The target is the Complex 1 LYR protein domain-containing protein from Penicillium.

Target sequence: MARLSGLQRDVLSLYRKCLREIRKKPTESRPNFKAHARAEFQKHLSVNKKDFSAVEYLLRKGHRQLEMYASPGIRNIR

Starting nanobody, numbered sequentially along the chain: QLQLVESGGGLVQAGGSMRLSCAASGTSGIYGMGWHRQAPGKQRELVARIFDHSKLYDDSVKGRFTISRDNTKNTVYLQMNSLKVEDTAVYYCAALRLYGGSGGSEKEYWGQGTQVTVSS

Here is the predicted structure of the unmutated complex.
Amino acid sequence: MARLSGLQRDVLSLYRKCLREIRKKPTESRPNFKAHARAEFQKHLSVNKKDFSAVEYLLRKGHRQLEMYASPGIRNIR
Amino acid sequence: QLQLVESGGGLVQAGGSMRLSCAASGTSGIYGMGWHRQAPGKQRELVARIFDHSKLYDDSVKGRFTISRDNTKNTVYLQMNSLKVEDTAVYYCAALRLYGGSGGSEKEYWGQGTQVTVSS
């Protein structure tokens, strides 16, 4: 693919931002955060691009997840 | 508080064009904006949504409506072309903002609406 779609660009932007926030977490919990972020990223890759409601929902969810990763009070996840 | 002010509505002939604008007063945290519409006796429906790199459209308006946003501001536009009588509705601007700071809560903000009437 010679050029990323707008959806792909939004998803990658969210993923990069999530990884940036994860680097600020305690070293011992970073693998848990990375696994969580990867699983969410994979859901975006499988969405039907023509499903307006599903795409809109996943992009909104992605922003909520980024806010969670950015929260200093959240030090670990499973 | 975030306030949204719509403008641009009115009466237009079928086949015509109209441009709606929505300005968000207040700052920060808006990660998506969009337009909904509500025709008499129907539920409010999402028509178009814009994120940083994505523009999403309901099938009923795809190819006729274009959503856009000012890069430096919280202003969104809806260019409506080839208007049909079925497009008659109150159009509402909406903004998605994360709750102020920690916690990741989402809040959706609404304008007062602007009437669009398409006459044959």

All structures and binding effects described here are computed, and none is measured.

The first step combines Y31A in the binder's CDR1 with D52Y and S54K in CDR2, and gives what is predicted to be a far worse binder. Originally, Tyr31 rests against target His63, Asp52 lies near the like-charged target Asp10, and Ser54 hydrogen-bonds to Asp10 and to the target backbone at Gly6 and Leu7. The mutant cannot be placed reliably on the target, and the loss cannot be assigned to any one mutation. The starting design remains the running best.

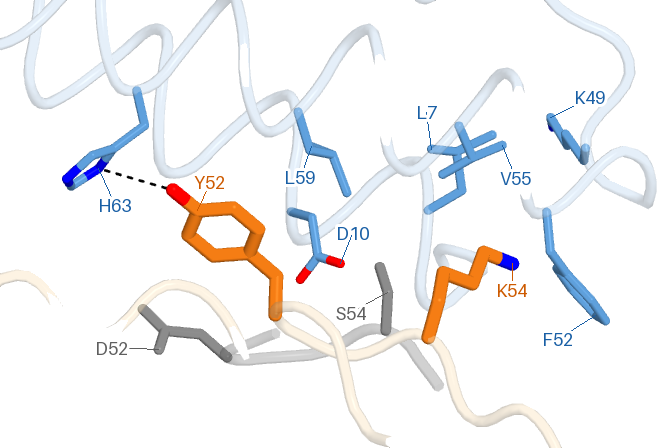
Binder mutations S54K and D52Y near target Leu7, Asp10 and Leu59, with old side chains gray, new ones orange and target residues blue. The close-ups each come from a single predicted structure, whose polar contacts are dashed; a bond that most other predictions lack is treated as absent in the text.

If we introduce S54T alone, we see steady predicted binding. Threonine retains a hydroxyl group and the hydrogen bonds that serine makes, while its extra bulk reaches target Leu59. The added contact brings no evident gain, so Ser54 stays.

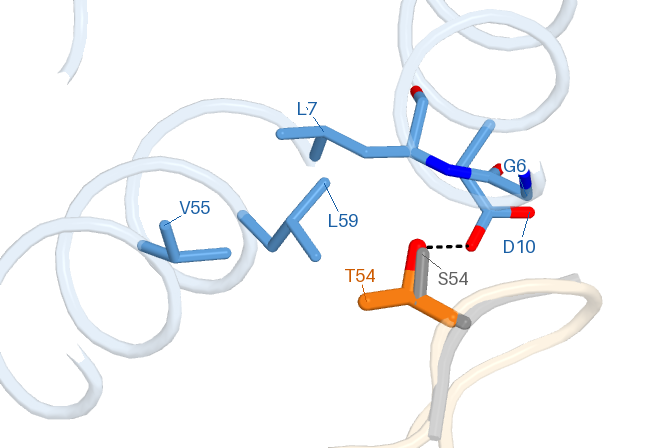
Binder mutation S54T among target Gly6, Leu7, Asp10, Val55 and Leu59.

In CDR3, L96W pushes predicted binding sharply downward. Binder Leu96 lies against target Arg60, which also forms salt bridges with binder Glu106 and Glu108. No dependable bound structure emerges with tryptophan, perhaps because its large ring crowds this arrangement.

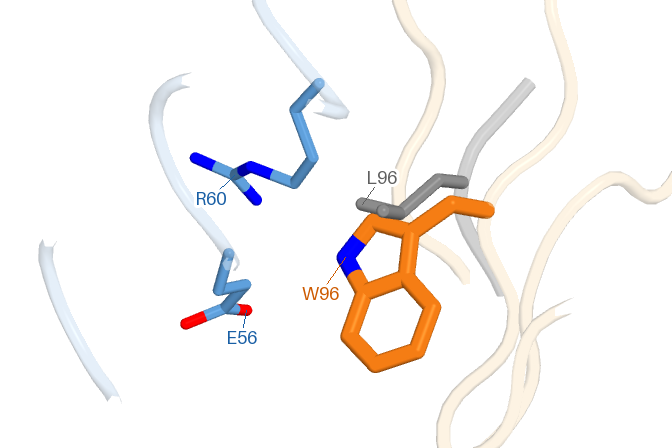
Binder mutation L96W beside target Glu56 and Arg60.

The predicted consequence of L56Y, in CDR2, is greatly weakened binding. The leucine nestles against target Phe52, Val55 and Glu56, whereas the tyrosine variant has no well-defined position on the target. A longer, more rigid side chain with a polar tip probably fits this largely nonpolar patch poorly.

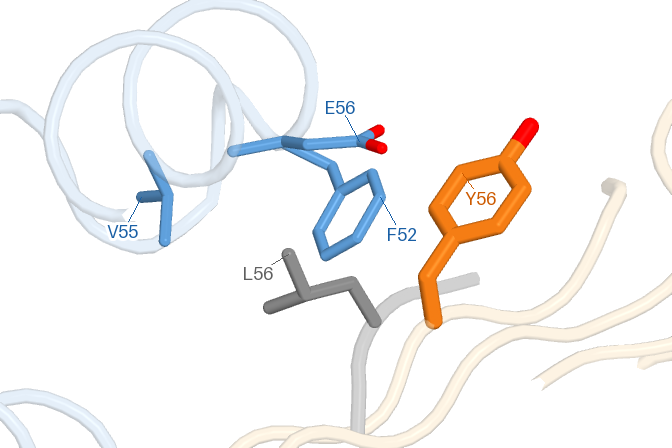
Binder mutation L56Y beside target Phe52, Val55 and Glu56.

When R49K in CDR2 is modeled together with L98T and G103S in CDR3, the complex is destabilized. Lys49 preserves the arginine's salt bridge to target Glu56. Leu98 spans target His63, Arg64 and Glu67, but the shorter Thr98 reaches only Glu67, with which it forms a hydrogen bond. Binder position 103 makes no lasting contact in either form. Reduced packing may contribute, although this step cannot separate the mutations, and none is kept.

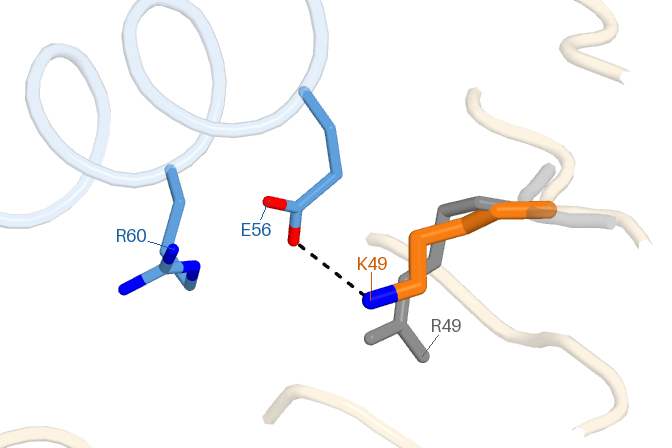
Binder mutation R49K beside target Glu56 and Arg60.

L96R in the binder, compared with the running best, produces much looser predicted binding. The mutant's placement is uncertain, but a positive charge next to target Arg60 is likely to be repelled. Since arginine and tryptophan are both larger than leucine, limited space could account for both results at this position.

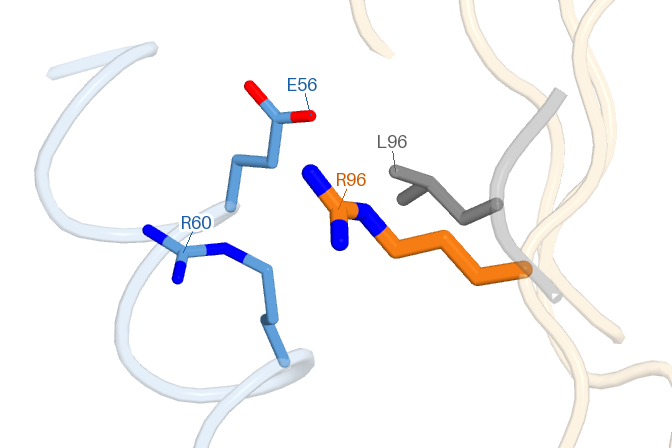
Binder mutation L96R beside target Glu56 and Arg60.

The next mutation, D52Q in CDR2, is predicted to be a neutral change. Glutamine removes the negative charge near target Asp10 and only grazes target Asp10, Ser13 and Lys17. Relieving an apparent repulsion is not enough here, and the running best is unchanged.

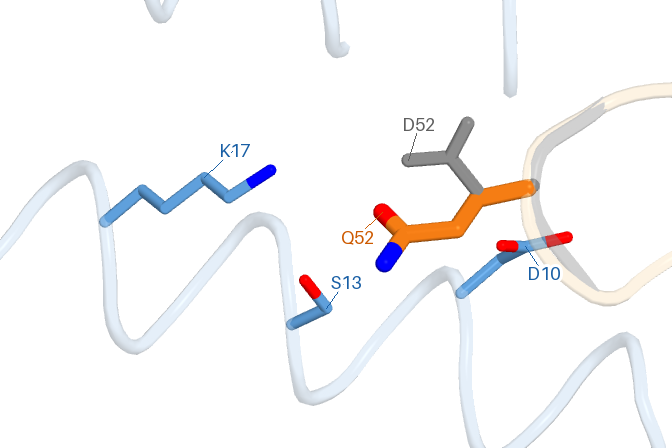
Binder mutation D52Q near target Asp10, Ser13 and Lys17.

If we introduce R49K by itself, the model shows looser binding. Binder Arg49 leans on target Glu56 and forms a salt bridge with it, despite the positive target Arg60 close by. This lysine variant yields no trustworthy geometry, but the earlier combination lost ground even with the bridge intact. Arginine's reach or its broad guanidinium group may therefore matter in addition to its charge.

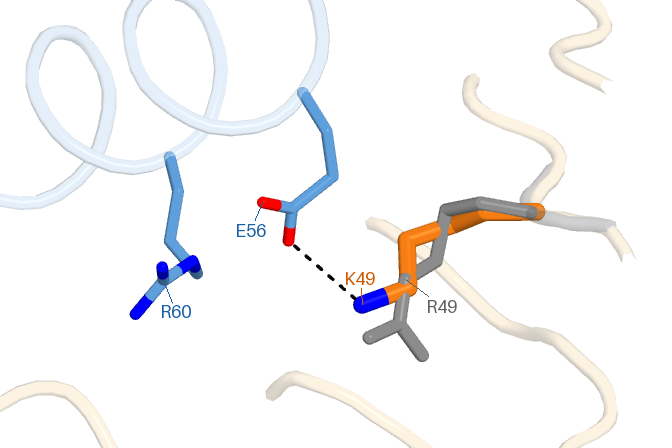
The single binder mutation R49K, with target Glu56 and Arg60.

Y99L, in CDR3, moves predicted binding upward. Tyr99 merely brushes target Glu67, and Leu99 has no persistent partner on the target, so the contacts do not explain the gain. The Y99L variant becomes the running best.

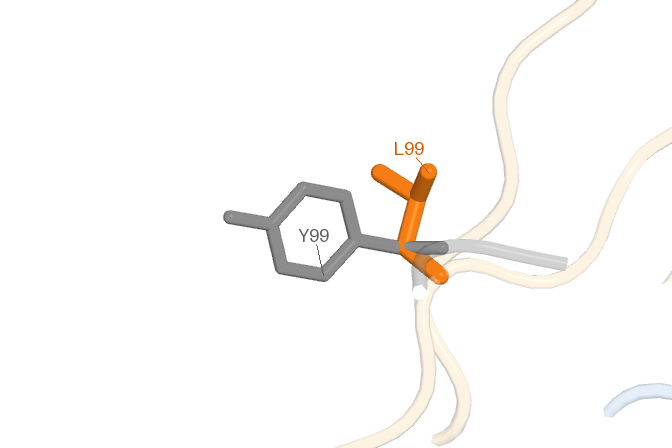
Binder mutation Y99L, with no target residue near enough to be drawn.

On this background, the consequence of D52T is stronger predicted binding. The aspartate's charge near target Asp10 disappears, and threonine makes only glancing contact with that residue. Glutamine also removed the charge, without benefit, so charge relief is an incomplete explanation. The small, branched threonine may also suit the shape of CDR2. D52T is carried forward with Y99L.

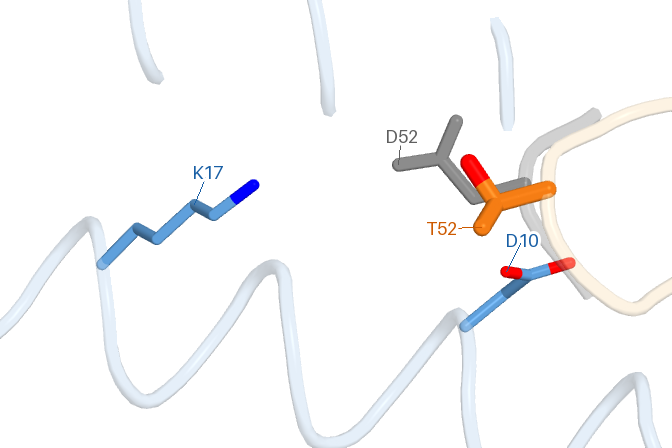
Binder mutation D52T near target Asp10 and Lys17.

When F51R and H53E in CDR2 are modeled with L98S in CDR3, the complex is severely destabilized. In the running best, Phe51 covers target Glu56, Leu59 and Arg60, His53 sits against target Gly6, Arg9 and Asp10, and Leu98 meets target His63 and Arg64. The mutant has no reliable binding geometry. Plausibly, binder Arg51 is repelled by Arg60, binder Glu53 is repelled by Asp10, and serine is too small to replace leucine, but their separate effects are unknown.

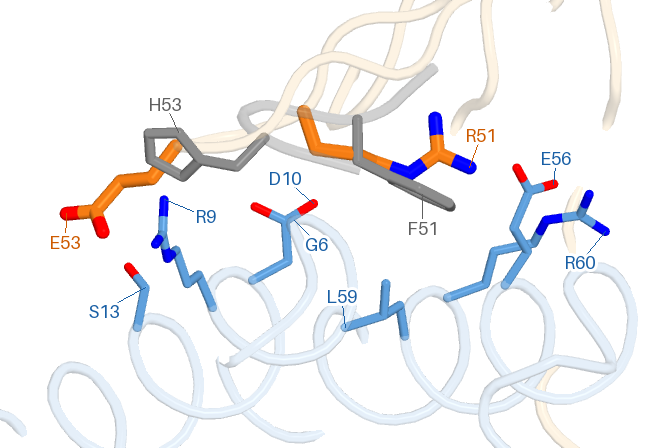
Binder mutations F51R and H53E, with target residues including Arg9, Asp10, Glu56, Leu59 and Arg60.

Combining Y31D, H53R and S102I, one in each CDR, produces far looser predicted binding than the running best. Before the change, Tyr31 lies against target Arg60 and His63, His53 engages target Gly6, Arg9 and Asp10, and Ser102 skims target Ser71. Afterward the nanobody docks differently: its Asp31 hydrogen-bonds to target Ser53, its Arg53 makes a backbone hydrogen bond with target Asp51, and its Ile102 grazes target Asp10 and Glu56. These new contacts apparently fail to replace the original fit, and the combination is set aside.

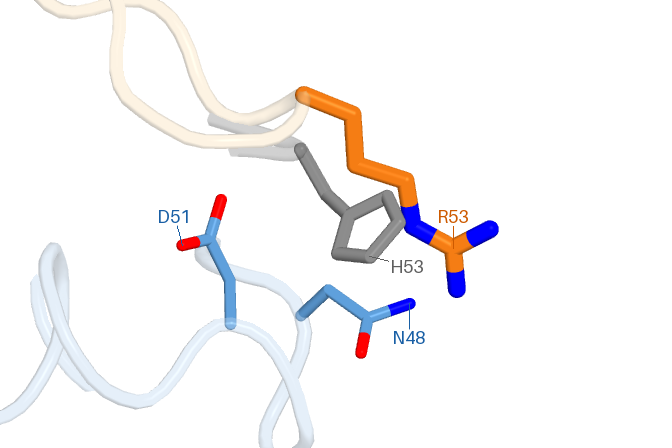
Binder mutation H53R near target Asn48 and Asp51, with the old binder superimposed on the new pose.

S54I, in CDR2, gives what is expected to be a far worse binder. Isoleucine touches target Gly6 and Leu7 and keeps the backbone hydrogen bond with target Asp10, but it cannot make serine's side-chain hydrogen bonds to these residues. Elsewhere, binder His53 gains a hydrogen bond to Asp10, while binder Asp58 loses contact with target Phe52. Because the similarly branched threonine is tolerated, the missing hydroxyl is a likely cause, possibly along with the added bulk.

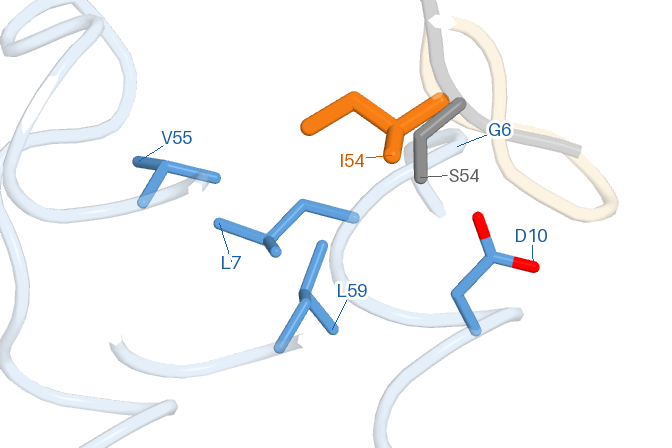
Binder mutation S54I among target Gly6, Leu7, Asp10, Val55 and Leu59.

If we introduce T52Q, computed binding holds about steady. Both side chains lightly touch target Asp10, and glutamine also brushes target Lys17. Thr52 stays, but glutamine has now roughly matched both aspartate and threonine, which cautions against reading a strong preference into this position.

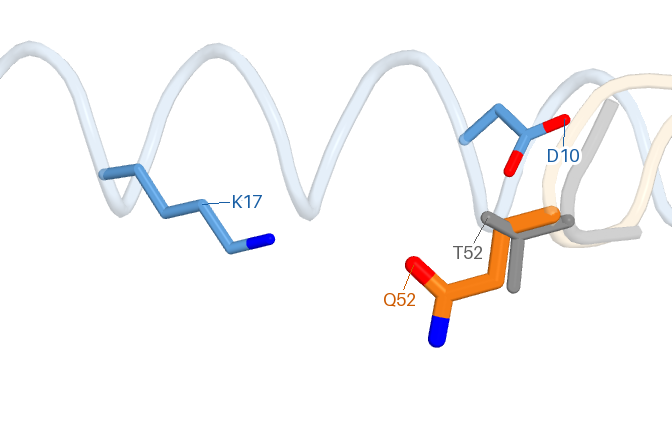
Binder mutation T52Q near target Asp10 and Lys17.

In CDR1, Y31H drives predicted binding steeply downward. The tyrosine ring rests on target Arg60 and His63, and with histidine the model finds no convincing placement for the binder. An aromatic ring alone seems insufficient, perhaps because the smaller, more polar imidazole covers less of this surface.

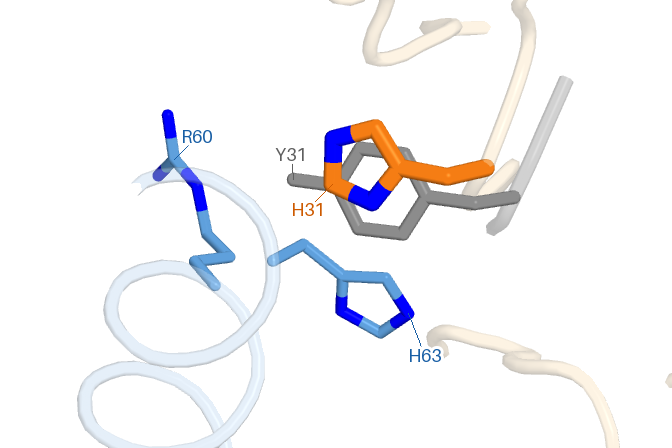
Binder mutation Y31H beside target Arg60 and His63.

The computed consequence of Y31N is greatly weakened binding. Again no reliable complex is obtained. Asparagine can form hydrogen bonds but has no broad ring to lay against target Arg60 and His63. Taken with the histidine result, this suggests that tyrosine's size and reach are important.

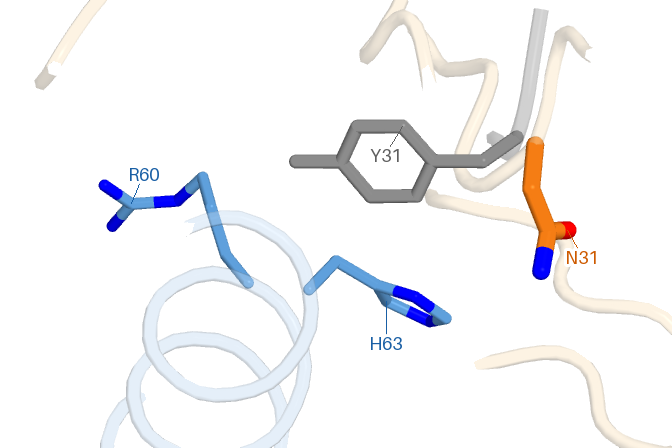
Binder mutation Y31N beside target Arg60 and His63.

When Y57L in CDR2 is modeled with S102T and S105K in CDR3, the complex is stabilized. Leu57, like the tyrosine before it, only skims target Phe52. Thr102 loses the serine's faint contact with target Ser71, and binder position 105 has no stable contact before or after. The contacts offer no explanation, and no single mutation can be credited. All three enter the running best.

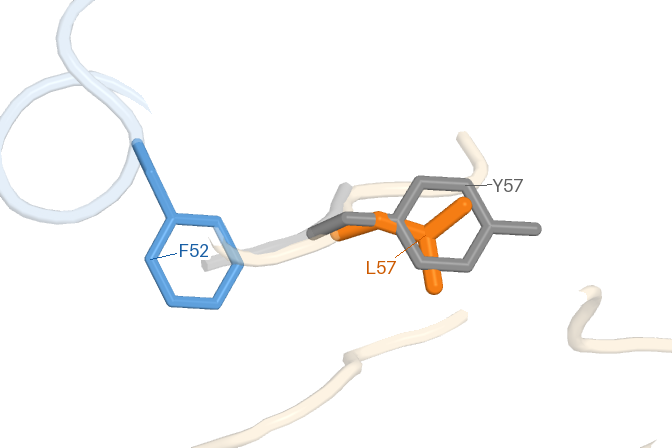
Binder mutation Y57L near target Phe52.

The best design overall carries D52T, Y57L, Y99L, S102T and S105K. It is predicted to bind far better than the starting nanobody, and its interface is modeled with confidence.

Final sequence: QLQLVESGGGLVQAGGSMRLSCAASGTSGIYGMGWHRQAPGKQRELVARIFTHSKLLDDSVKGRFTISRDNTKNTVYLQMNSLKVEDTAVYYCAALRLLGGTGGKEKEYWGQGTQVTVSS

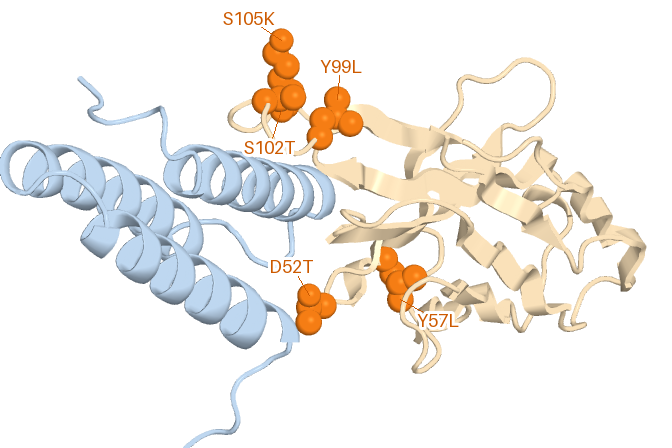
The whole final complex, with the target pale blue, the binder pale orange and the side chains that differ from the start shown as orange spheres.

For this target, the predictions favor aromatic and aliphatic side chains laid along the helical surface from Phe52 to Glu67. Binder Tyr31 covers target Arg60 and His63, and binder Phe51 covers target Glu56, Leu59, Arg60 and His63. Binder leucines fit at position 56 against target Phe52, Val55 and Glu56, at 96 against target Arg60, and at 98 against target His63, Arg64 and Glu67. Binder Leu46 and Asp58 add packing at target Phe52. Single mutations support Tyr31, Leu56 and Leu96, whereas the case for Phe51 and Leu98 rests on contacts and combined changes.

Among polar contacts, the predictions favor arginine at binder position 49 opposite target Glu56, and serine or threonine at 54 beside target Gly6 and Asp10. The best design also retains His53 against target Arg9 and Asp10, Glu106 against target Arg60 and Arg64, and Glu108 against target Arg60, though none of these binder residues is tested alone.

The predictions disfavor smaller residues at binder position 31, lysine at 49, isoleucine at 54, tyrosine at 56, and bulky or positive side chains at 96. They favor keeping the central contacts intact and varying the edge of the interface, where every retained mutation lies.